The site on ribosome-binding factor A from Candidatus Doudnabacteria posed a problem of mixed chemistry: acidic side chains, which need polar partners when buried, lay beside nonpolar ones, which favor close packing.

Target sequence: MSRRTDRVSSLLKQEAGRFLQGMELGAMVTVSKVETSEDLRHAKASITILPSDELTEKMVLAKIAESLYEIQGSINRKLAMKVVPRVAFVVDYSQAYVSRISKLLKQSHEDKDAV

Starting antibody Fv: VH: EVKLEESGGGLVQPGGSMKLSCAASGFDFGDYRMDWVRQSPEKGLEWVAEIRIKSNSYAIHYAESVKGRFTVSRDDSKSSVYLQMNSLRAEDTGIYYCSGYSYEYWGQGTLVTVSA VL: QVVLTQSPGIMSASPGEKVTITCSASSSVLIVYWFQQKPGTSPKLWIYSTSNLASGVPARFRGSGSGTSYSLTISRMEAEDAATYYCQQILDYPHTFGGGTKLEIK

A model of the two together, with the target as the first chain:
């Protein structure tokens, strides 16, 4: 993977993450990685979903698909590029489903509630 | 048609052991986490154990009340999940369900009675 | 562990009445599941991810809530809706159920 594709992947991760954070997805969704093709035409955005559950994951992906035109439009406007990758979203199952991830999200909730 | 069928319940004395089985059909069993849930008049529905899929390294979690005494396992080649129950107590009495596909499918349950 | 407190424990409703069952969590849970159970049968998934109706669930049912406060609402009670309803959280281990709400038809 080239330095250019790494930089594009990082920008896509930031913008996709920001957009998803503003959506009402009914679950905690985080963009864990973005993989951009060498020709910069396609990118795969991997998301983690909490709680981890097959029906919740299906529902989140359906909501993202319904808004995909708007998500891609936001990305296109933010990136100053001649060719902006078309982004597809997939669920990231590579992270171990362990109490560590749930614990970190619980700590974030408790800090937010403490404010 | 999806089917889950529990078996192996019955009467057992306190301190005894029992193994429950759940046979699944009608879906790609290896792609879905499986849960054991029990029910009694006193406690209602109580989650017991979860076993995840191969891509999650078959991660396992237990209710605190059964940890160290119960062992969940699965055999994807047989489309089956199991619950080995040791050191049984009266409070373990109840109907035991297996559930899959994010709780969309439930078996009919198998009764476990722990009594002297 | 997260405790889910359902209210009321038992209630009756006449046909056509609006019914609301609540589920209060001891800490934030993001989403809840709801199950319907009739005597002598297994629980049925009724509402998943707080607000999504499971397959075959009538449109008169609605789920809502966030954080620590969740509810199941029936816009117009029907006789077939008489059952016990349970909420569940699956964010934290151990996963926990509420104590149930028995809904009876008058």
């Amino acid at each position: 993977m080239s330095r250019r594709t790494d930089r594009v992947s990082s920008l896509l991760k930031q913008e996709a993450g920001r957009f998803l954070q503003g959506m009402e997805l009914g679950a905690m969704v985080t963009v864990s990685k973005v993989e951009t093709s060498e020709d910069l035409r396609h990118a795969k955005a991997s998301i983690t979903i909490l709680p981890s559950d097959e029906l919740t994951e299906k529902m989140v992906l359906a909501k993202i698909a319904e808004s995909l035109y708007e998500i891609q439009g936001s990305i296109n406007r933010k990136l100053a590029m001649k060719v902006v990758p078309r982004v597809a979203f997939v669920v990231d199952y590579s992270q171990a489903y362990v109490s560590r991830i749930s614990k970190l999200l619980k700590q974030s909730h408790e800090d937010k509630d403490a404010v | 048609e999806v089917k889950l069928e529990e078996s192996g319940g019955g009467l057992v004395q306190p301190g005894g052991s029992m193994k429950l089985s759940c046979a699944a059909s009608g879906f790609d069993f290896g792609d879905y986490r499986m849960d054991w849930v029990r029910q009694s008049p006193e406690k209602g529905l109580e989650w017991v154990a979860e076993i995840r899929i191969k891509s999650n390294s078959y991660a396992i979690h237990y209710a605190e009340s059964v940890k160290g005494r119960f062992t969940v396992s699965r055999d994807d080649s047989k489309s089956s999940v199991y619950l080995q129950m040791n050191s049984l107590r009266a409070e373990d009495t109840g109907i035991y369900y297996c559930s899959g596909y994010s709780y969309e499918y439930w078996g009919q349950g198998t009764l476990v009675t722990v009594s002297a | 562990q997260v405790v889910l407190t359902q209210s009321p424990g038992i209630m009756s409703a006449s046909p056509g009445e609006k019914v609301t069952i609540t589920c209060s969590a001891s800490s934030s849970v993001l989403i809840v599941y709801w199950f319907q159970q009739k005597p002598g049968t297994s629980p049925k998934l009724w509402i998943y991810s707080t607000s999504n109706l499971a397959s075959g669930v009538p449109a008169r049912f609605r789920g809502s809530g966030s954080g620590t406060s969740y509810s199941l609402t029936i816009s117009r009670m029907e006789a077939e809706d008489a059952a016990t309803y349970y909420c569940q959280q699956i964010l934290d281990y151990p996963h926990t159920f509420g104590g149930g709400t028995k809904l009876e038809i008058k």

Structures and effects on binding were all computed, not measured. Numbering is sequential along each chain; antibody residues carry VH or VL, and unlabelled residues are the target's.

At the start, VH Arg33 and VH Ser102 engaged Asp53 and Glu54, where a loop enters a helix, while VL covered nearby Leu50, Pro51, Leu55 and Met59. Each trial was compared with the template, the best design so far.

## Trial 1: CDR-L1

With isoleucine in place of VL Leu30 and asparagine in place of VL Ile31, predicted affinity was higher, and this became the template. The leucine had packed against Leu50; isoleucine also reached Ala27, Met28 and Pro51. Asparagine kept its predecessor's Pro51 contact and hydrogen-bonded to the Gly26 backbone, while VL Tyr33 gained a bond to Thr56. Branching and an amide plausibly suited this mix of nonpolar surface and exposed backbone.

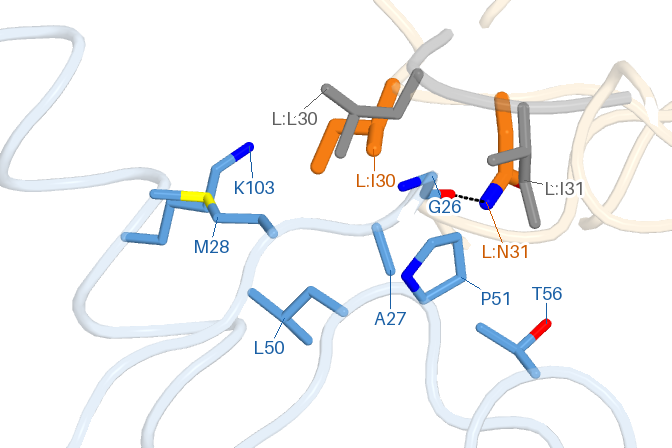
VL Ile30 and VL Asn31 near Gly26, Leu50 and Pro51, with old side chains gray, new ones orange and target residues blue. These views use one predicted model apiece and draw its polar contacts as dashes; the text counts only contacts that most of the models share.

## Trial 2: VH loops and VL framework

Asparagine in place of VH Asp31, lysine in place of VH Arg52, glycine in place of VH Ser55 and histidine in place of VL Tyr48 sent computed binding sharply down. Lysine lost the arginine's hydrogen bond to Ser52, and the smaller histidine ring kept Leu55 but not Met59. The pose shifted, and VL Tyr33 lost its bond to Thr56.

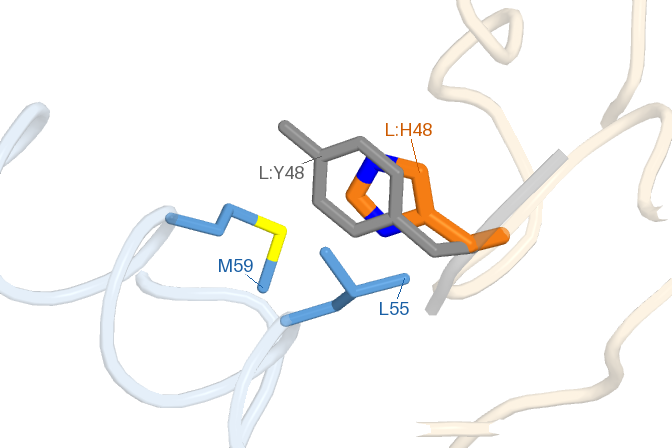
Histidine in place of VL Tyr48, with Leu55 and Met59.

## Trial 3: CDR-L2 and CDR-L3

The modelled interaction got weaker with proline in place of VL Ser49 and aspartate in place of VL Leu91. Serine had bonded to Thr56, and leucine had covered Pro51. Proline has no hydroxyl and aspartate suits nonpolar surfaces poorly, which may explain why the antibody adopted a different pose, with proline against His42, Arg86 and Ala88.

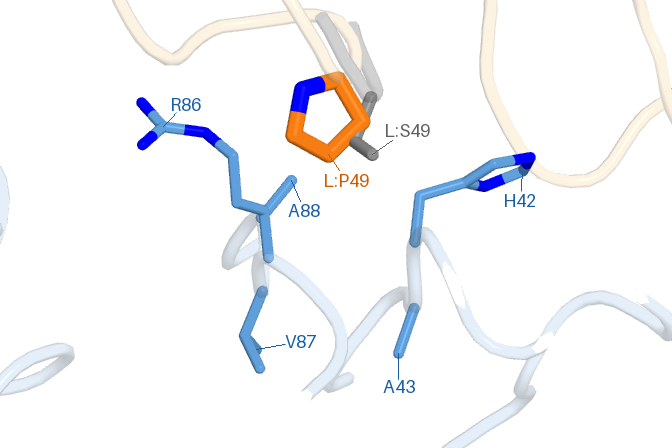
Proline in place of VL Ser49 near His42, Arg86 and Ala88, with the old binder laid onto the new pose.

## Trial 4: CDR-H1 and around CDR-L2

Methionine in place of VH Tyr32, isoleucine in place of both VL Tyr48 and VL Ser49, and proline in place of VL Asn52 were together predicted to be harmful. Methionine only grazed Glu54, where tyrosine had packed. VL Ile48 lost Met59, and VL Ile49 lay against Leu55, Thr56 and Met59 without serine's hydrogen bond. In the shifted pose, VH Arg33 lost its salt bridge to Asp53.

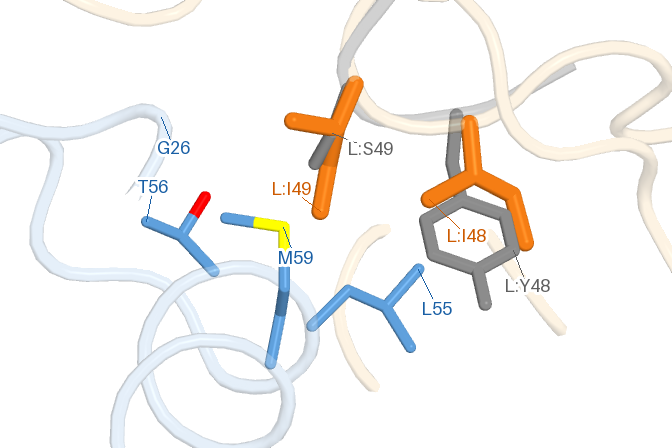
VL Ile48 and VL Ile49 near Leu55, Thr56 and Met59, with the old binder laid onto the new pose.

## Trial 5: VH loops and around CDR-L2

Leucine in place of VH Asn56, aspartate in place of VH Ser102, leucine in place of VL Tyr48 and glycine in place of VL Ser49 made the design far less likely to bind, by the model. No reliable pose emerged. VH Ser102 had bonded to Asp53, Glu54 and the backbone of Glu54 and Leu55, so aspartate there would probably face repulsion.

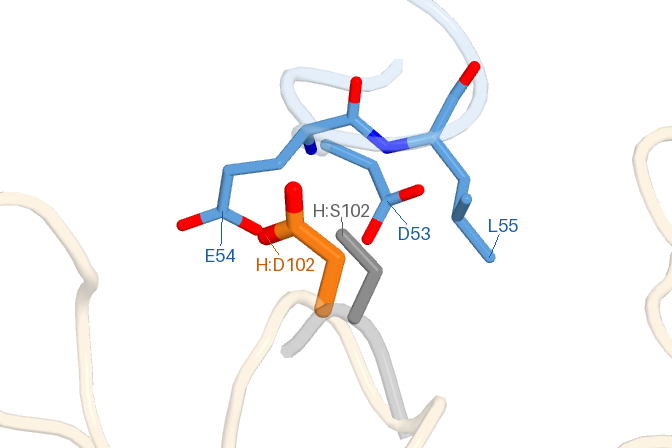
Aspartate in place of VH Ser102, laid onto the earlier pose beside Asp53, Glu54 and Leu55.

## Trial 6: CDR-H2 and VL loops

Predicted affinity was much lower with asparagine in place of VH Arg52, tryptophan in place of VL Tyr33 and serine in place of VL Asp92. The model could not place the antibody with confidence. Tryptophan lacks the hydroxyl of the tyrosine that had bonded to Asp53 and Thr56, and asparagine may have fallen short of Ser52.

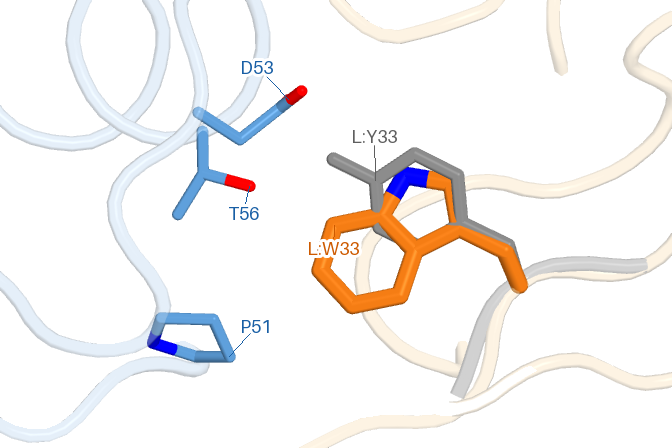
Tryptophan in place of VL Tyr33, laid onto the earlier pose beside Pro51, Asp53 and Thr56.

## Trial 7: CDR-H1, CDR-H3 and CDR-L2

Leucine in place of VH Asp31, arginine in place of VH Tyr32, asparagine in place of VH Ser102 and proline in place of VL Asn52 greatly weakened the modelled interaction. The pose was unresolved. VH Tyr32 and VH Ser102 had both met Glu54, and offering polar or positive replacements was evidently not enough in this combination.

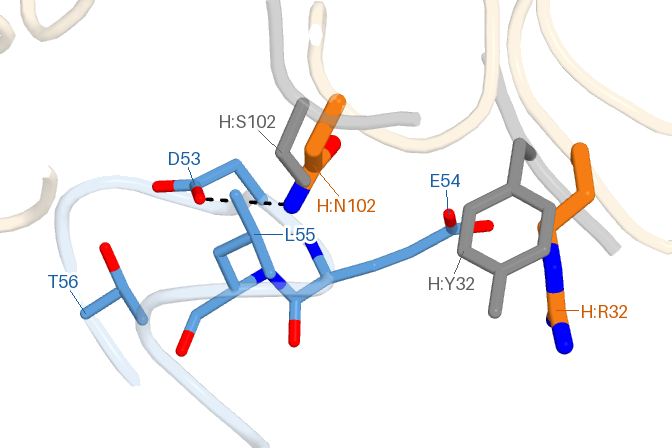
VH Asn102 and VH Arg32 with Asp53, Glu54, Leu55 and Thr56.

## Trial 8: CDR-H1 and VL

Computed binding went far down with phenylalanine in place of VH Tyr32, arginine in place of VL Tyr33, valine in place of VL Tyr48 and phenylalanine in place of VL Leu91. No dependable structure resulted. Arginine could complement Asp53 in charge but perhaps not in shape, and valine probably could not span Leu55 and Met59 as tyrosine had.

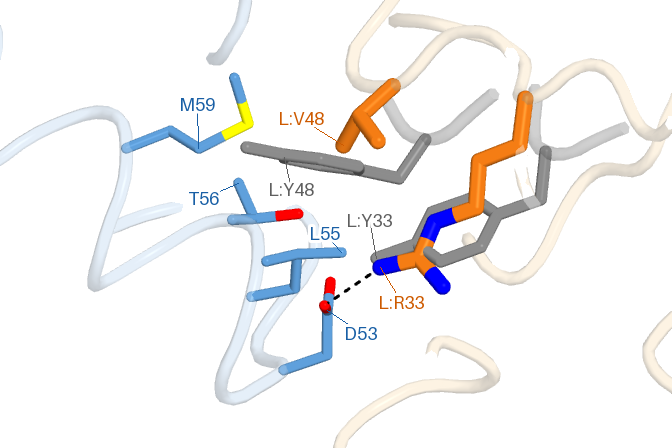
VL Arg33 and VL Val48 with Asp53, Leu55, Thr56 and Met59.

## Trial 9: CDR-H2 and CDR-L3

Proline in place of VH Ser55, arginine in place of VH Asn56, asparagine in place of VH Ser57 and tyrosine in place of VL Asp92 were predicted to be helpful, and were carried forward. The old residues had made little or no contact. Now proline and arginine packed on the target's Tyr93, arginine formed a salt bridge with Glu57, and VL Tyr92 met Leu105. The wider footprint seemingly outweighed the bonds to Glu54 lost as the pose shifted.

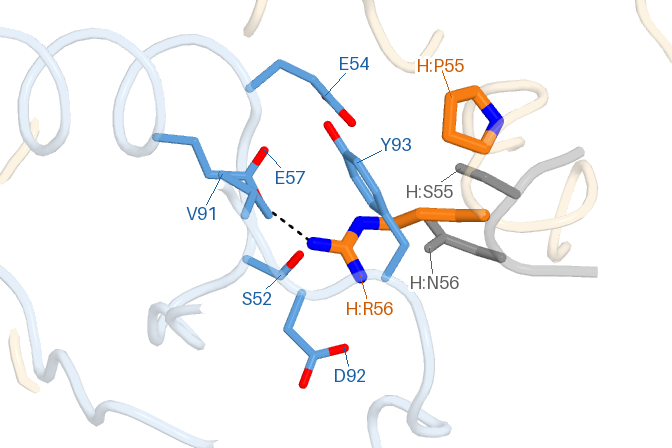
VH Arg56 and VH Pro55 near the target's Glu54, Glu57 and Tyr93.

## Trial 10: CDR-H1 and CDR-L3

With asparagine in place of VH Arg33 and methionine in place of VL Tyr93, predicted affinity was much lower. No credible pose was found. The swaps removed both a charge paired with Asp53 and a ring packed against Tyr97, and this trial could not separate their effects.

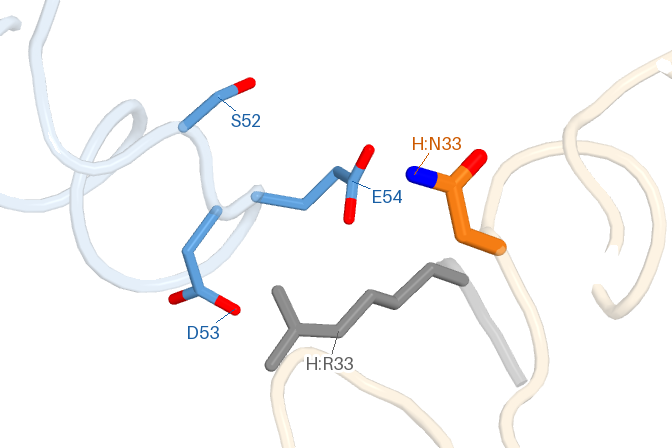
Asparagine in place of VH Arg33, laid onto the earlier pose beside Ser52, Asp53 and Glu54.

## Trial 11: The VH loops

Asparagine in place of VH Arg33, serine in place of VH Ile53 and tyrosine in place of VH Glu104 strengthened the modelled interaction, giving a new template. VH Asn33 gave up the Asp53 salt bridge but kept a backbone hydrogen bond to Glu54. VH Ser53 lost contact with Glu54, VH Tyr104 merely brushed Leu55, and VH Arg56 gained a bond to the target's Tyr93.

The contacts did not clearly explain the gain, though removing a negative charge near an acidic site may have helped. The salt bridge was dispensable here, which cast suspicion on the loss of VL Tyr93 in trial 10.

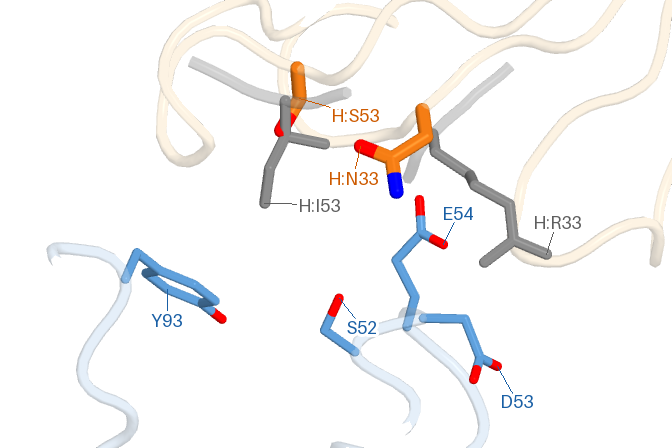
VH Asn33 and VH Ser53 with the target's Ser52, Asp53, Glu54 and Tyr93.

## Trial 12: CDR-H1 and CDR-H2

Computed binding went down with tyrosine in place of both VH Asn33 and VH Arg56. VH Tyr33 added packing on Asp53, and VH Tyr56 hydrogen-bonded to Ser52 and Glu57. However, the Glu57 salt bridge disappeared, as did bonds from VH Arg56 and VH Asn57 to the target's Tyr93, suggesting that neutral rings compensated poorly.

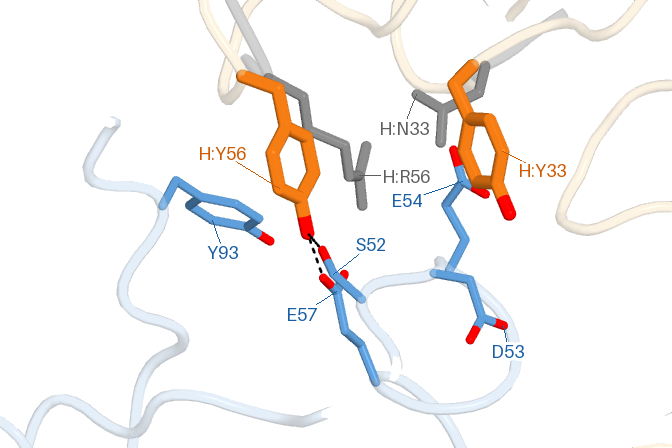
VH Tyr56 and VH Tyr33 with the target's Asp53, Glu54, Glu57 and Tyr93.

## Trial 13: CDR-H3

Leucine in place of VH Tyr101, threonine in place of VH Ser102 and phenylalanine in place of VH Tyr104 were predicted to be very harmful. Threonine preserved serine's contacts, while the other two no longer touched Leu55. VL Tyr92 also lost its packing on Ile101. These modest changes did not account for so large a drop.

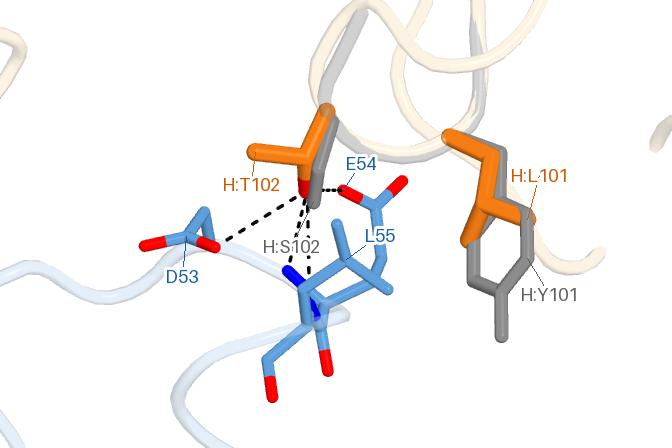
VH Thr102 and VH Leu101 beside Asp53, Glu54 and Leu55, with the old binder laid onto the new pose.

## Trial 14: Loops of both chains

Tryptophan in place of both VH Tyr32 and VL Ile30, alanine in place of VH Ser102 and glutamate in place of VL Tyr93 left the design far less likely to bind, by the model. Its placement was uncertain. The tryptophans may have crowded Glu54 and Pro51, alanine removed a bonding hydroxyl, and glutamate removed the ring against Tyr97.

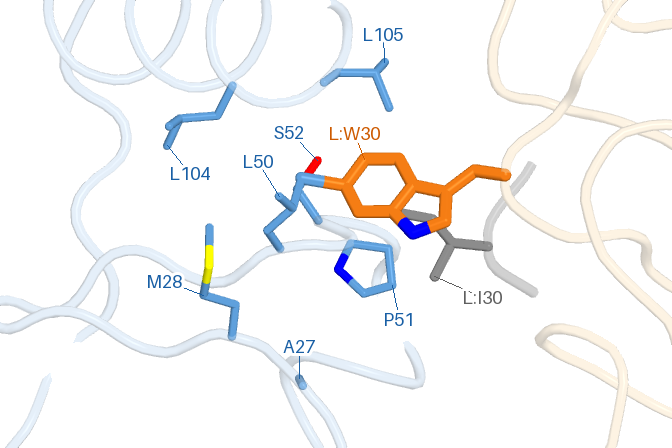
Tryptophan in place of VL Ile30 near Met28, Leu50, Pro51 and Leu104.

## Trial 15: CDR-H3 and CDR-L3

The modelled interaction got much weaker with leucine in place of VH Ser102 and asparagine in place of VL Ile90. No convincing pose remained. Both original residues had packed against Asp53, and leucine would presumably crowd that acid without donating a side-chain hydrogen bond.

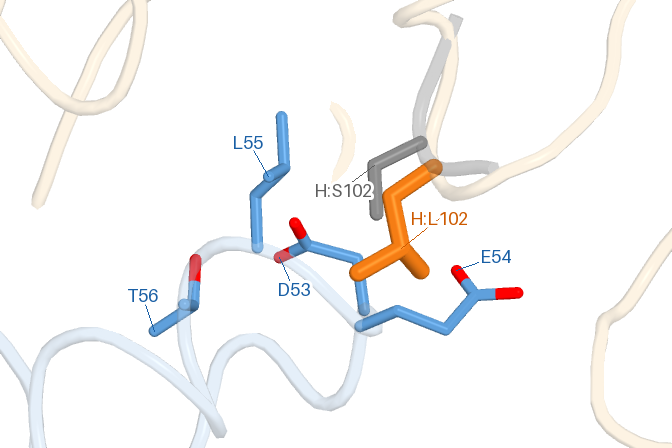
Leucine in place of VH Ser102, laid onto the earlier pose beside Asp53, Glu54 and Leu55.

## Trial 16: CDR-H3 and CDR-L3 again

Tryptophan in place of VH Tyr101, alanine in place of VH Ser102 and glutamine in place of VL Leu91 lowered predicted affinity greatly. The model settled on no trustworthy pose. Beyond enlarging the ring at Glu54 and Leu55 and deleting serine's hydroxyl, the swaps put a polar amide where leucine had covered Leu50, Pro51 and Leu104, probably a poor match.

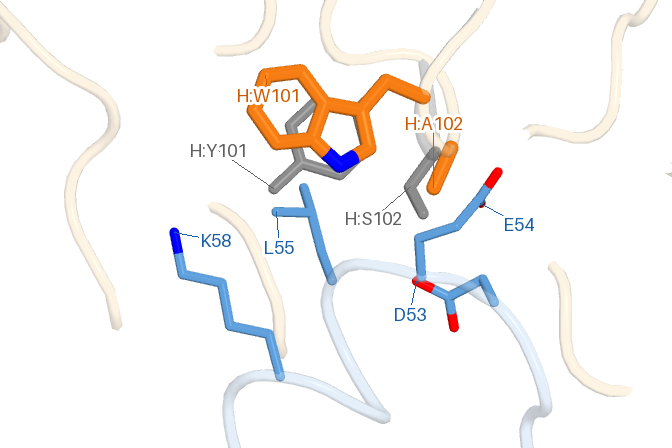
VH Ala102 and VH Trp101, laid onto the earlier pose beside Asp53, Glu54, Leu55 and Lys58.

## What the site asked of a binder

The best design came from trial 11 and included the swaps of trials 1 and 9. Its predicted binding was far stronger than the start's, with a confidently modelled interface.

Final sequence: VH: EVKLEESGGGLVQPGGSMKLSCAASGFDFGDYNMDWVRQSPEKGLEWVAEIRSKPRNYAIHYAESVKGRFTVSRDDSKSSVYLQMNSLRAEDTGIYYCSGYSYYYWGQGTLVTVSA VL: QVVLTQSPGIMSASPGEKVTITCSASSSVINVYWFQQKPGTSPKLWIYSTSNLASGVPARFRGSGSGTSYSLTISRMEAEDAATYYCQQILYYPHTFGGGTKLEIK

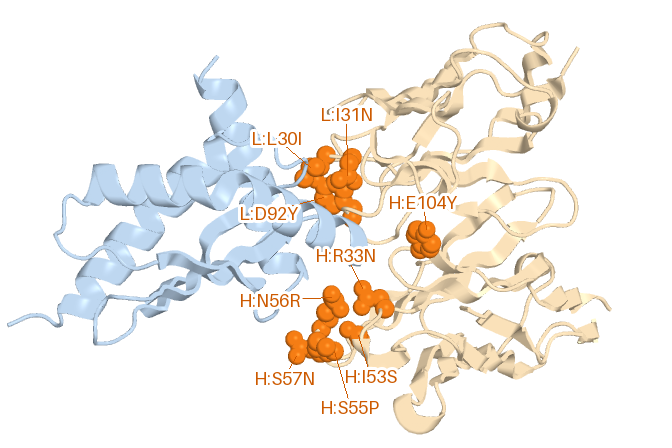
The final complex, with the target pale blue, the binder pale orange and side chains differing from the start as orange spheres.

Since swaps always came in groups, preferences at single positions remained inferences. At the center, the predictions favored small, precisely placed hydrogen-bond donors: VH Ser102 at Asp53, Glu54 and the Leu55 backbone, and VL Ser49 at Thr56. They favored tyrosines around these, with VL Tyr33 bonding to Asp53, VH Tyr32 and VH Tyr101 against Glu54, VL Tyr48 on Leu55 and VL Tyr93 on Tyr97.

Farther out, the model preferred nonpolar packing from VL Ile30, VL Leu91 and VL Tyr92 across Leu50, Pro51, Ile101 and Leu104, an amide at VL Asn31 for the Gly26 backbone, and long reach from VH Arg52 to Ser52 and VH Arg56 to Glu57. The predictions argued against designs that replaced either central serine, even conservatively, traded away those tyrosines, or put charged or polar groups on the nonpolar patch.